Nanobody design against Acetobacter syzygii peptide deformylase

The chemical problem at this site was how to fit a single binder to a mixed surface. Glycine- and proline-rich loops exposed backbone groups, acidic and basic side chains lay among them, and helices contributed both hydrocarbon and polar groups. The target was peptide deformylase from Acetobacter syzygii, possibly one domain of it, and the binder was a 120-residue nanobody. Nothing here was measured: every structure and outcome was computed.

Target sequence: MTVQPIIFFPDQRLKQICAPVIEFDNALRTLTVDLLDTLRAAPGIGITAPHIGINQRVVLLDLPQSNMPEIYINPEITWLSDNKKQNEEGSISMPGISAPVERSVTIRFCYTDLYGKEHTEEADGLRSICLQHEIDQLNGIFWIQRLSALRRTRLLTRYKNI

Starting nanobody: QVQLQESGGGLVQPGGSLRLSCAASGSISSFHKMGWYRQDPGKGRELVALITSRLSTYYAGSVKGRFTISRDNAKNTVYLEMSSLKPEDTAVYYCNAQKLRASMLAEQFWGQGTQVTVSS

Computed backbone of the complex, before any changes:
Amino acid sequence: MTVQPIIFFPDQRLKQICAPVIEFDNALRTLTVDLLDTLRAAPGIGITAPHIGINQRVVLLDLPQSNMPEIYINPEITWLSDNKKQNEEGSISMPGISAPVERSVTIRFCYTDLYGKEHTEEADGLRSICLQHEIDQLNGIFWIQRLSALRRTRLLTRYKNI
Amino acid sequence: QVQLQESGGGLVQPGGSLRLSCAASGSISSFHKMGWYRQDPGKGRELVALITSRLSTYYAGSVKGRFTISRDNAKNTVYLEMSSLKPEDTAVYYCNAQKLRASMLAEQFWGQGTQVTVSS
Repeated sequence: MTVQPIIFFPDQRLKQICAPVIEFDNALRTLTVDLLDTLRAAPGIGITAPHIGINQRVVLLDLPQSNMPEIYINPEITWLSDNKKQNEEGSISMPGISAPVERSVTIRFCYTDLYGKEHTEEADGLRSICLQHEIDQLNGIFWIQRLSALRRTRLLTRYKNI
Repeated sequence: QVQLQESGGGLVQPGGSLRLSCAASGSISSFHKMGWYRQDPGKGRELVALITSRLSTYYAGSVKGRFTISRDNAKNTVYLEMSSLKPEDTAVYYCNAQKLRASMLAEQFWGQGTQVTVSS
């Protein structure tokens, strides 16, 4: 149970497609504890296993409106609303920088909990944005890849000057 | 920009009590997480206690049952009540506040730290 080092952009591990979790065992539970400790010590509201260099499909959210962290194993978006909105996004893997990113307002998704039970849910608002952001990360899509080429270039110039 | 000022540190005997205060220069109601970290020389900062804007609390295992975190939004202050203090609690204690500025990234604010020394 320890705070783990965060992987920072442009580390190539942020571009890997993560493997599904197959075993719902003590190693998985240890991973989620390490992710939570790391998230709590970091300036963020969500984390994935690849953010600490682990190639597994695990997402944790610690949203301001929630009393408990939310744990999502093997999450997958199954539907995206046509209604979309821009929202300012950043990443604990790219400190000090943010930019507007377009996301669907509402999503439907499935996931497995720590005990191997499957769930299907709908999310909106901040939770929808965070799930889209973090599931992208499991698919090797770092958030700046959702920006236009021009905006991404300008953002990278700003980041280098930090 | 909000600034954080810790107070209440000092020298105390083992088994004693202290109350640390973290006063903010502005409203703390917009901070979704506030907490206390501590640091030994040559080591990184470790989370001691955390309180959310919804008043949920989290404690490091080494302090659970002995320390209590609370927040008073009217006074823009966060407190750490420390009891049954042990020599291993000796550290510089830092106040931390987080304000959500962007999805997935919070802005952090740190105090300057206050020394707590537990020694006979």

Residues are numbered sequentially along each chain, without an antibody numbering scheme. In the starting model, binder CDR3 reached target P43–G46, E88–G90 and the helix bearing C130, H133 and E134. CDR1, CDR2 and the framework met target R40–G44 and P64–N67. Mutations were always in the binder, and each round was built on and compared with the baseline, the best design up to that point.

Round 1 made A106L in CDR3, and predicted binding improved. The alanine had formed a backbone hydrogen bond with target P43 and rested against it. Leucine kept both interactions and extended to target G44 and I45, so fuller nonpolar coverage of this loop was a likely reason. Elsewhere, binder H32 gained packing and a hydrogen bond at target D62, and binder L47 met target A41, while binder Q98 lost its bond to the target A42 backbone. A106L entered the baseline.

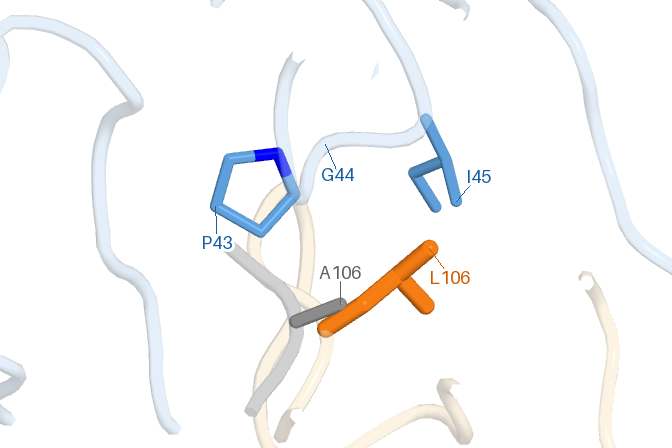
A106L beside target P43, G44 and I45, with the old side chain in gray, the new one in orange and target residues in blue. Throughout, dashed lines are the polar contacts of just the one model drawn; the text goes by what most predictions agree on, which may be fewer bonds.

Round 2 tested L105H in CDR3, which underperformed in silico. Leucine had lain against target G90, whereas histidine only grazed P43, G90, G96 and S98. Binder A102 and S103 also came away from target E89. The polar ring apparently found no partner to make up for the lost packing, and leucine stayed.

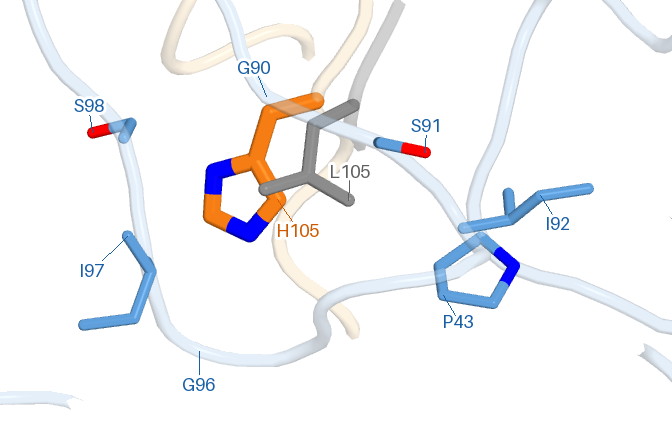
L105H with target P43, G90, S91, I92, G96, I97 and S98.

Round 3 introduced M104S in CDR3, and predicted binding was greatly reduced. Methionine had fitted against target G46, C130, H133 and E134, in what appeared to be a pocket between strand and helix. Serine made only glancing contacts there and was probably too short to fill the space. It was not kept.

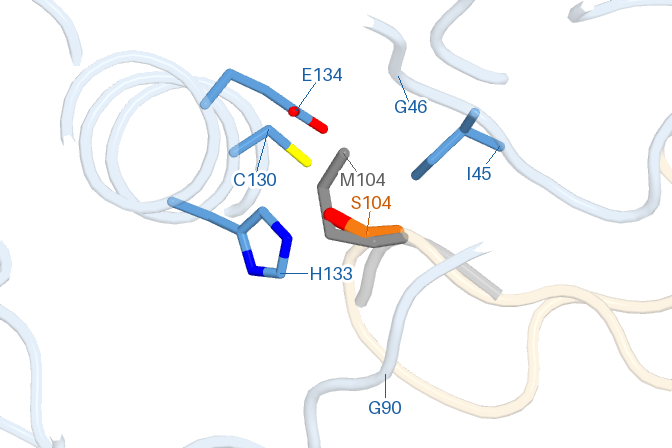
M104S with target I45, G46, G90, C130, H133 and E134.

Round 4 tried M104H, which the model found less likely to bind. Histidine still packed against target C130, H133 and E134 and added hydrogen bonds to the C130 backbone and H133, but it lost G46. The penalty was smaller than for serine, consistent with bulk being useful here. Even with the new bonds, a rigid polar ring seemed a poorer fit than flexible, nonpolar methionine, which remained.

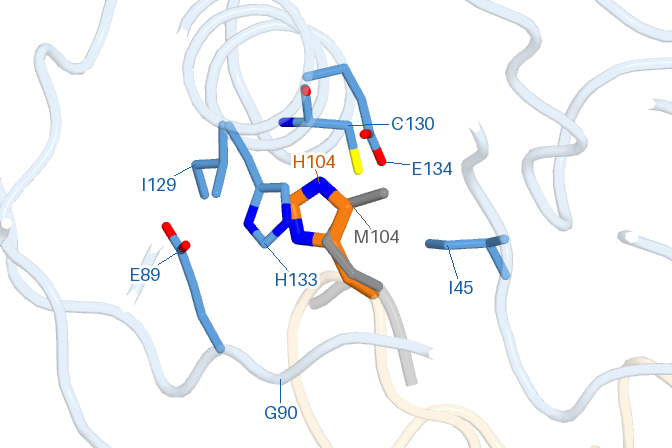
M104H with target I45, E89, G90, I129, C130, H133 and E134.

Round 5 combined K33R in CDR1 with L106A, and the pair underperformed badly in silico. Lysine had hydrogen-bonded to the backbone of target L39, A42 and G44. Arginine kept A42 and G44 and formed a salt bridge with target D62, but released L39. Alanine gave up the packing on target G44 and I45, and binder H32 lost its hold on D62. Undoing round 1 presumably accounted for some of the drop, leaving arginine's share uncertain. Both were discarded.

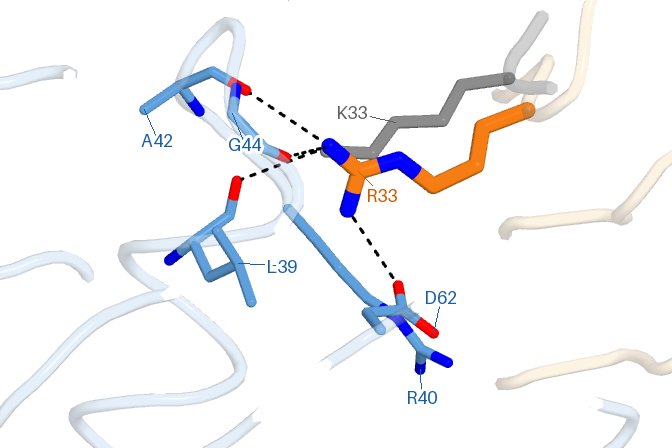
K33R with target L39, R40, A42, G44 and D62.

Round 6 paired K33Y with L50Y in CDR2, and predicted binding fell sharply. The model could not place this nanobody with confidence, so there were no reliable new contacts to interpret. The mutations removed the amine that had bonded to the target backbone and the leucine that had leaned on target R40. The rings may have crowded the interface, but neither could be blamed individually, and neither was retained.

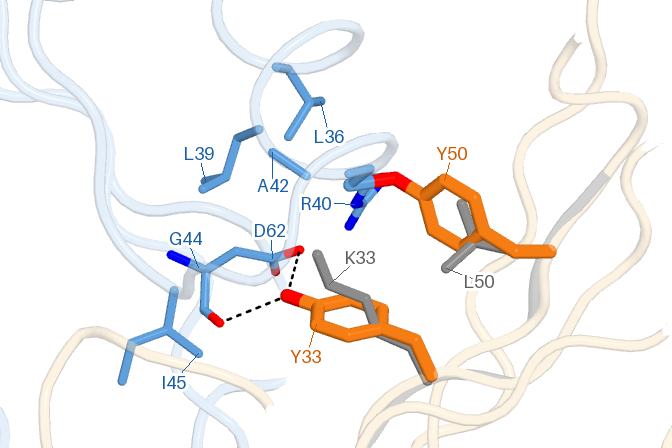
K33Y/L50Y with target L36, L39, R40, A42, G44, I45 and D62.

Round 7 made L50M/S53R in CDR2, leaving predicted binding essentially unchanged. Methionine only brushed target R40, where leucine had packed. Arginine turned a marginal contact with target P64 into a hydrogen bond to its backbone, and binder R54 bonded there too. A gain and a loss may have cancelled, or both may have mattered little. The baseline stood.

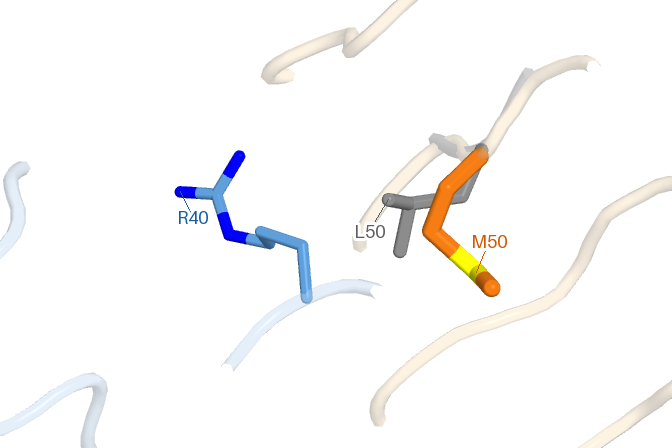
L50M beside target R40.

Round 8 tested L106P, and the design became far less likely to bind, by the model. Proline still touched target P43 and G44, but no longer reached I45, and the backbone hydrogen bond with P43 disappeared, as expected for a residue without an amide hydrogen. Binder H32 lost target D62, and binder K33 traded its bond to target L39 for a salt bridge with D62. New packing by binder L100 and S103 did not compensate, so leucine stayed.

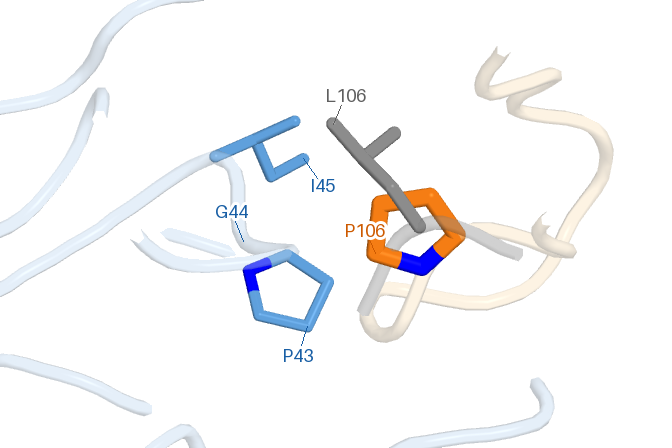
L106P with target P43, G44 and I45.

Round 9 introduced M104G, with a large reduction in predicted binding. Glycine skimmed several target residues but replaced none of methionine's packing on G46, C130, H133 and E134. No other contact changed appreciably, which pointed to the empty pocket as the cause, perhaps with added loop flexibility. The mutation was dropped.

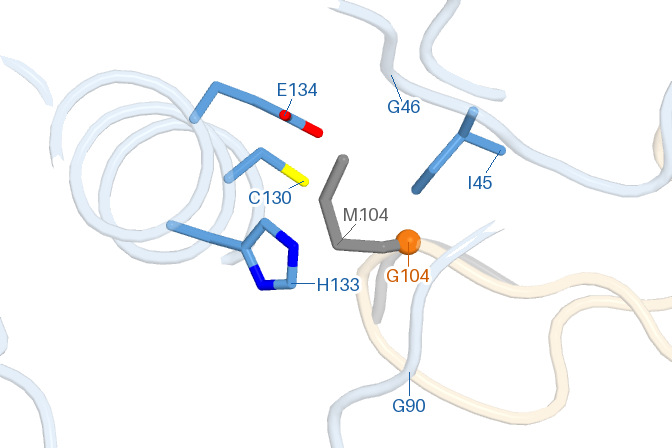
M104G with target I45, G46, G90, C130, H133 and E134.

Round 10 joined S56T in CDR2 to L106G, and the result fell far below the baseline in silico. Threonine, like serine, hardly reached target N67. Glycine preserved the backbone bond with target P43 but lost the packing along P43–I45. Binder H32 also let go of target D62, and binder K33 of target A42. The contacts suggested that position 106 needed a side chain as well as its backbone bond, although S56T was not tested separately. Neither was kept.

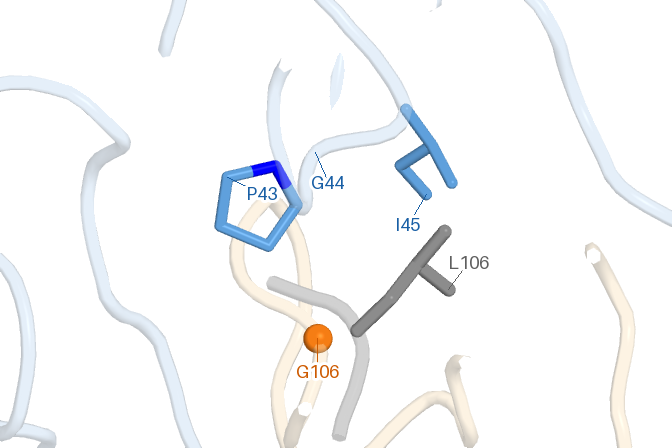
L106G with target P43, G44 and I45.

Round 11 tried L105W, and predicted binding stayed about the same. Tryptophan maintained leucine's packing on target G90 and added G96, while binder H32 stopped packing on target D62. The position evidently had room for a large, mostly nonpolar ring but gained no net benefit from it. Leucine was retained.

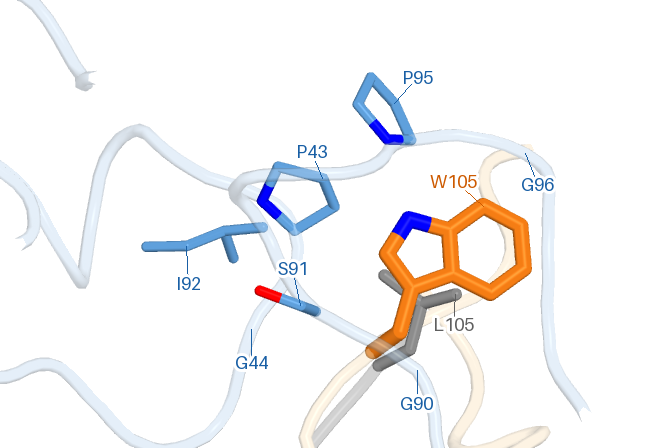
L105W with target P43, G44, G90, S91, I92, P95 and G96.

Round 12 made S56G/S103E, in CDR2 and CDR3, and predicted binding was reduced. Glycine lost serine's faint contacts with target R40 and N67. Glutamate kept the backbone bonds with target E88 and G90 and the packing on E89, and added packing on E88, L126 and I129. Placing a carboxylate among acidic and nonpolar groups may have cost more than this extra contact returned, though the glycine could also have contributed. The pair was set aside.

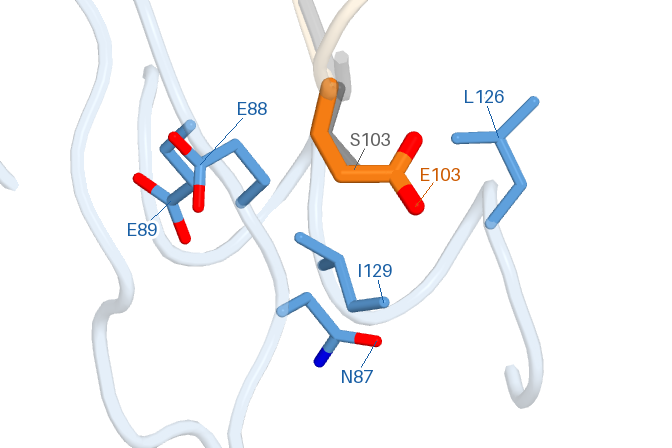
S103E with target N87, E88, E89, L126 and I129.

Round 13 changed the same positions with S56R/S103Y, which outperformed the baseline in silico. Where serine 56 had scarcely made contact, arginine formed a salt bridge with target D62, bonded to the N67 backbone and lay along N67 and M68. Tyrosine preserved the backbone bonds with target E88 and G90 and exchanged packing on E89 for N87, L126 and I129, covering nonpolar surface without adding charge. Binder L105 gained target S91, while binder L100 left target I45 and binder H32 stopped packing on D62. Either mutation could have driven the gain, and both joined the baseline.

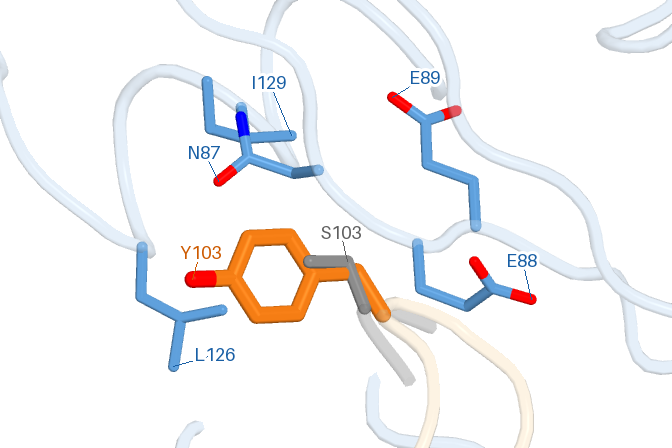
S103Y with target N87, E88, E89, L126 and I129.

Round 14 tested S53V/M104V, which was much less likely to bind, by the model. At position 53, valine was as peripheral to target P64 as serine had been. At 104, it made a backbone bond with target I45 and packed on G46 and H133, but lost methionine's packing on I45, C130 and E134. In line with the earlier substitutions there, this suggested that nonpolar character needed sufficient length, though S53V could not be excluded as a cause. Both were rejected.

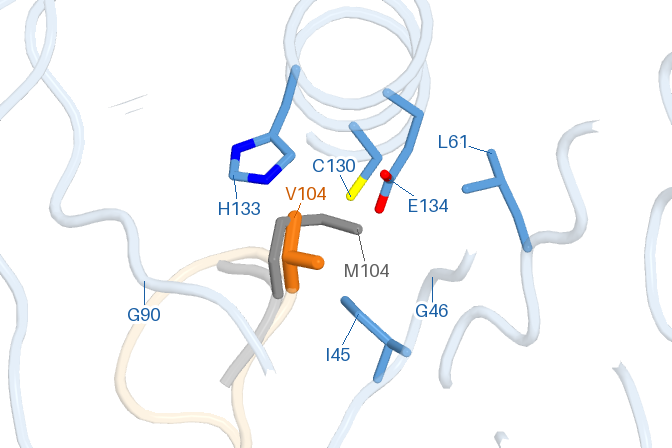
M104V with target I45, G46, L61, G90, C130, H133 and E134.

Round 15 combined Y58T in CDR2 with L105Q, and predicted binding dropped steeply. Threonine largely gave up tyrosine's packing on target R40. Glutamine kept target G90 and bonded to the I97 backbone, but lost S91 and P95. Binder L47, Y37 and Q98 lost contacts with target R40, A41 and P43, respectively, and binder R56 came close to the like-charged R40. The disturbance was too widespread to assign to one mutation, and neither was carried forward.

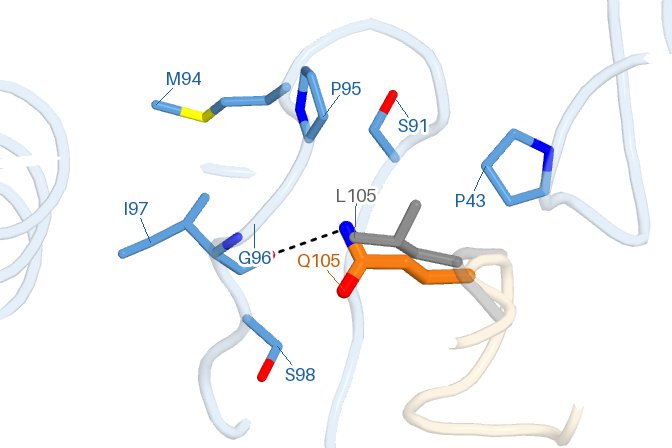
L105Q with target P43, S91, M94, P95, G96, I97 and S98.

The best design was that of round 13, carrying S56R/S103Y/A106L. It far outperformed the starting nanobody in silico, although its interface was predicted with only moderate confidence.

Final nanobody: QVQLQESGGGLVQPGGSLRLSCAASGSISSFHKMGWYRQDPGKGRELVALITSRLRTYYAGSVKGRFTISRDNAKNTVYLEMSSLKPEDTAVYYCNAQKLRAYMLLEQFWGQGTQVTVSS

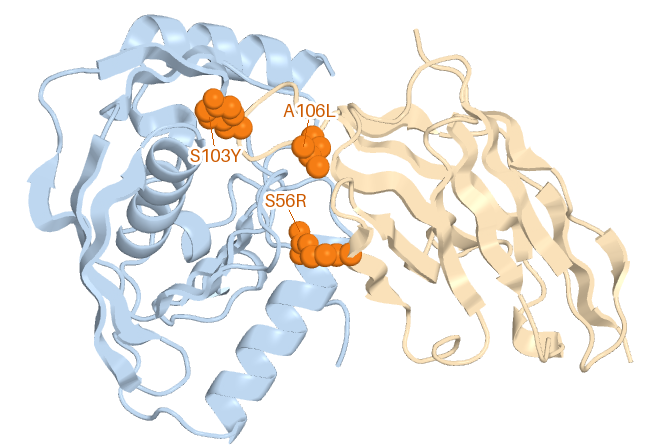
The final complex, with the target in pale blue, the binder in pale orange and side chains that differ from the start as orange spheres.

The predictions favored an interface carried by binder positions 103–106. Position 104 suited a long, flexible, nonpolar side chain reaching target G46, C130, H133 and E134, and methionine surpassed every replacement tried. Position 106 suited leucine, with its backbone bond to target P43 and its side chain across G44 and I45. Position 105 accepted leucine or tryptophan against target G90. Tyrosine at 103, covering target L126 and I129, and arginine at 56, pairing with target D62, were favored together. On less direct evidence, the model also supported keeping binder K33 bonded to the target backbone and binder L50 and Y58 against target R40.

The predictions argued against short side chains at 104 or 106, proline at 106 and histidine at 104 or 105. Glutamate at 103, glutamine at 105, and arginine or tyrosine at 33 were suspect, but were seen only alongside other mutations. New hydrogen bonds and salt bridges generally did not make up for lost packing in these models.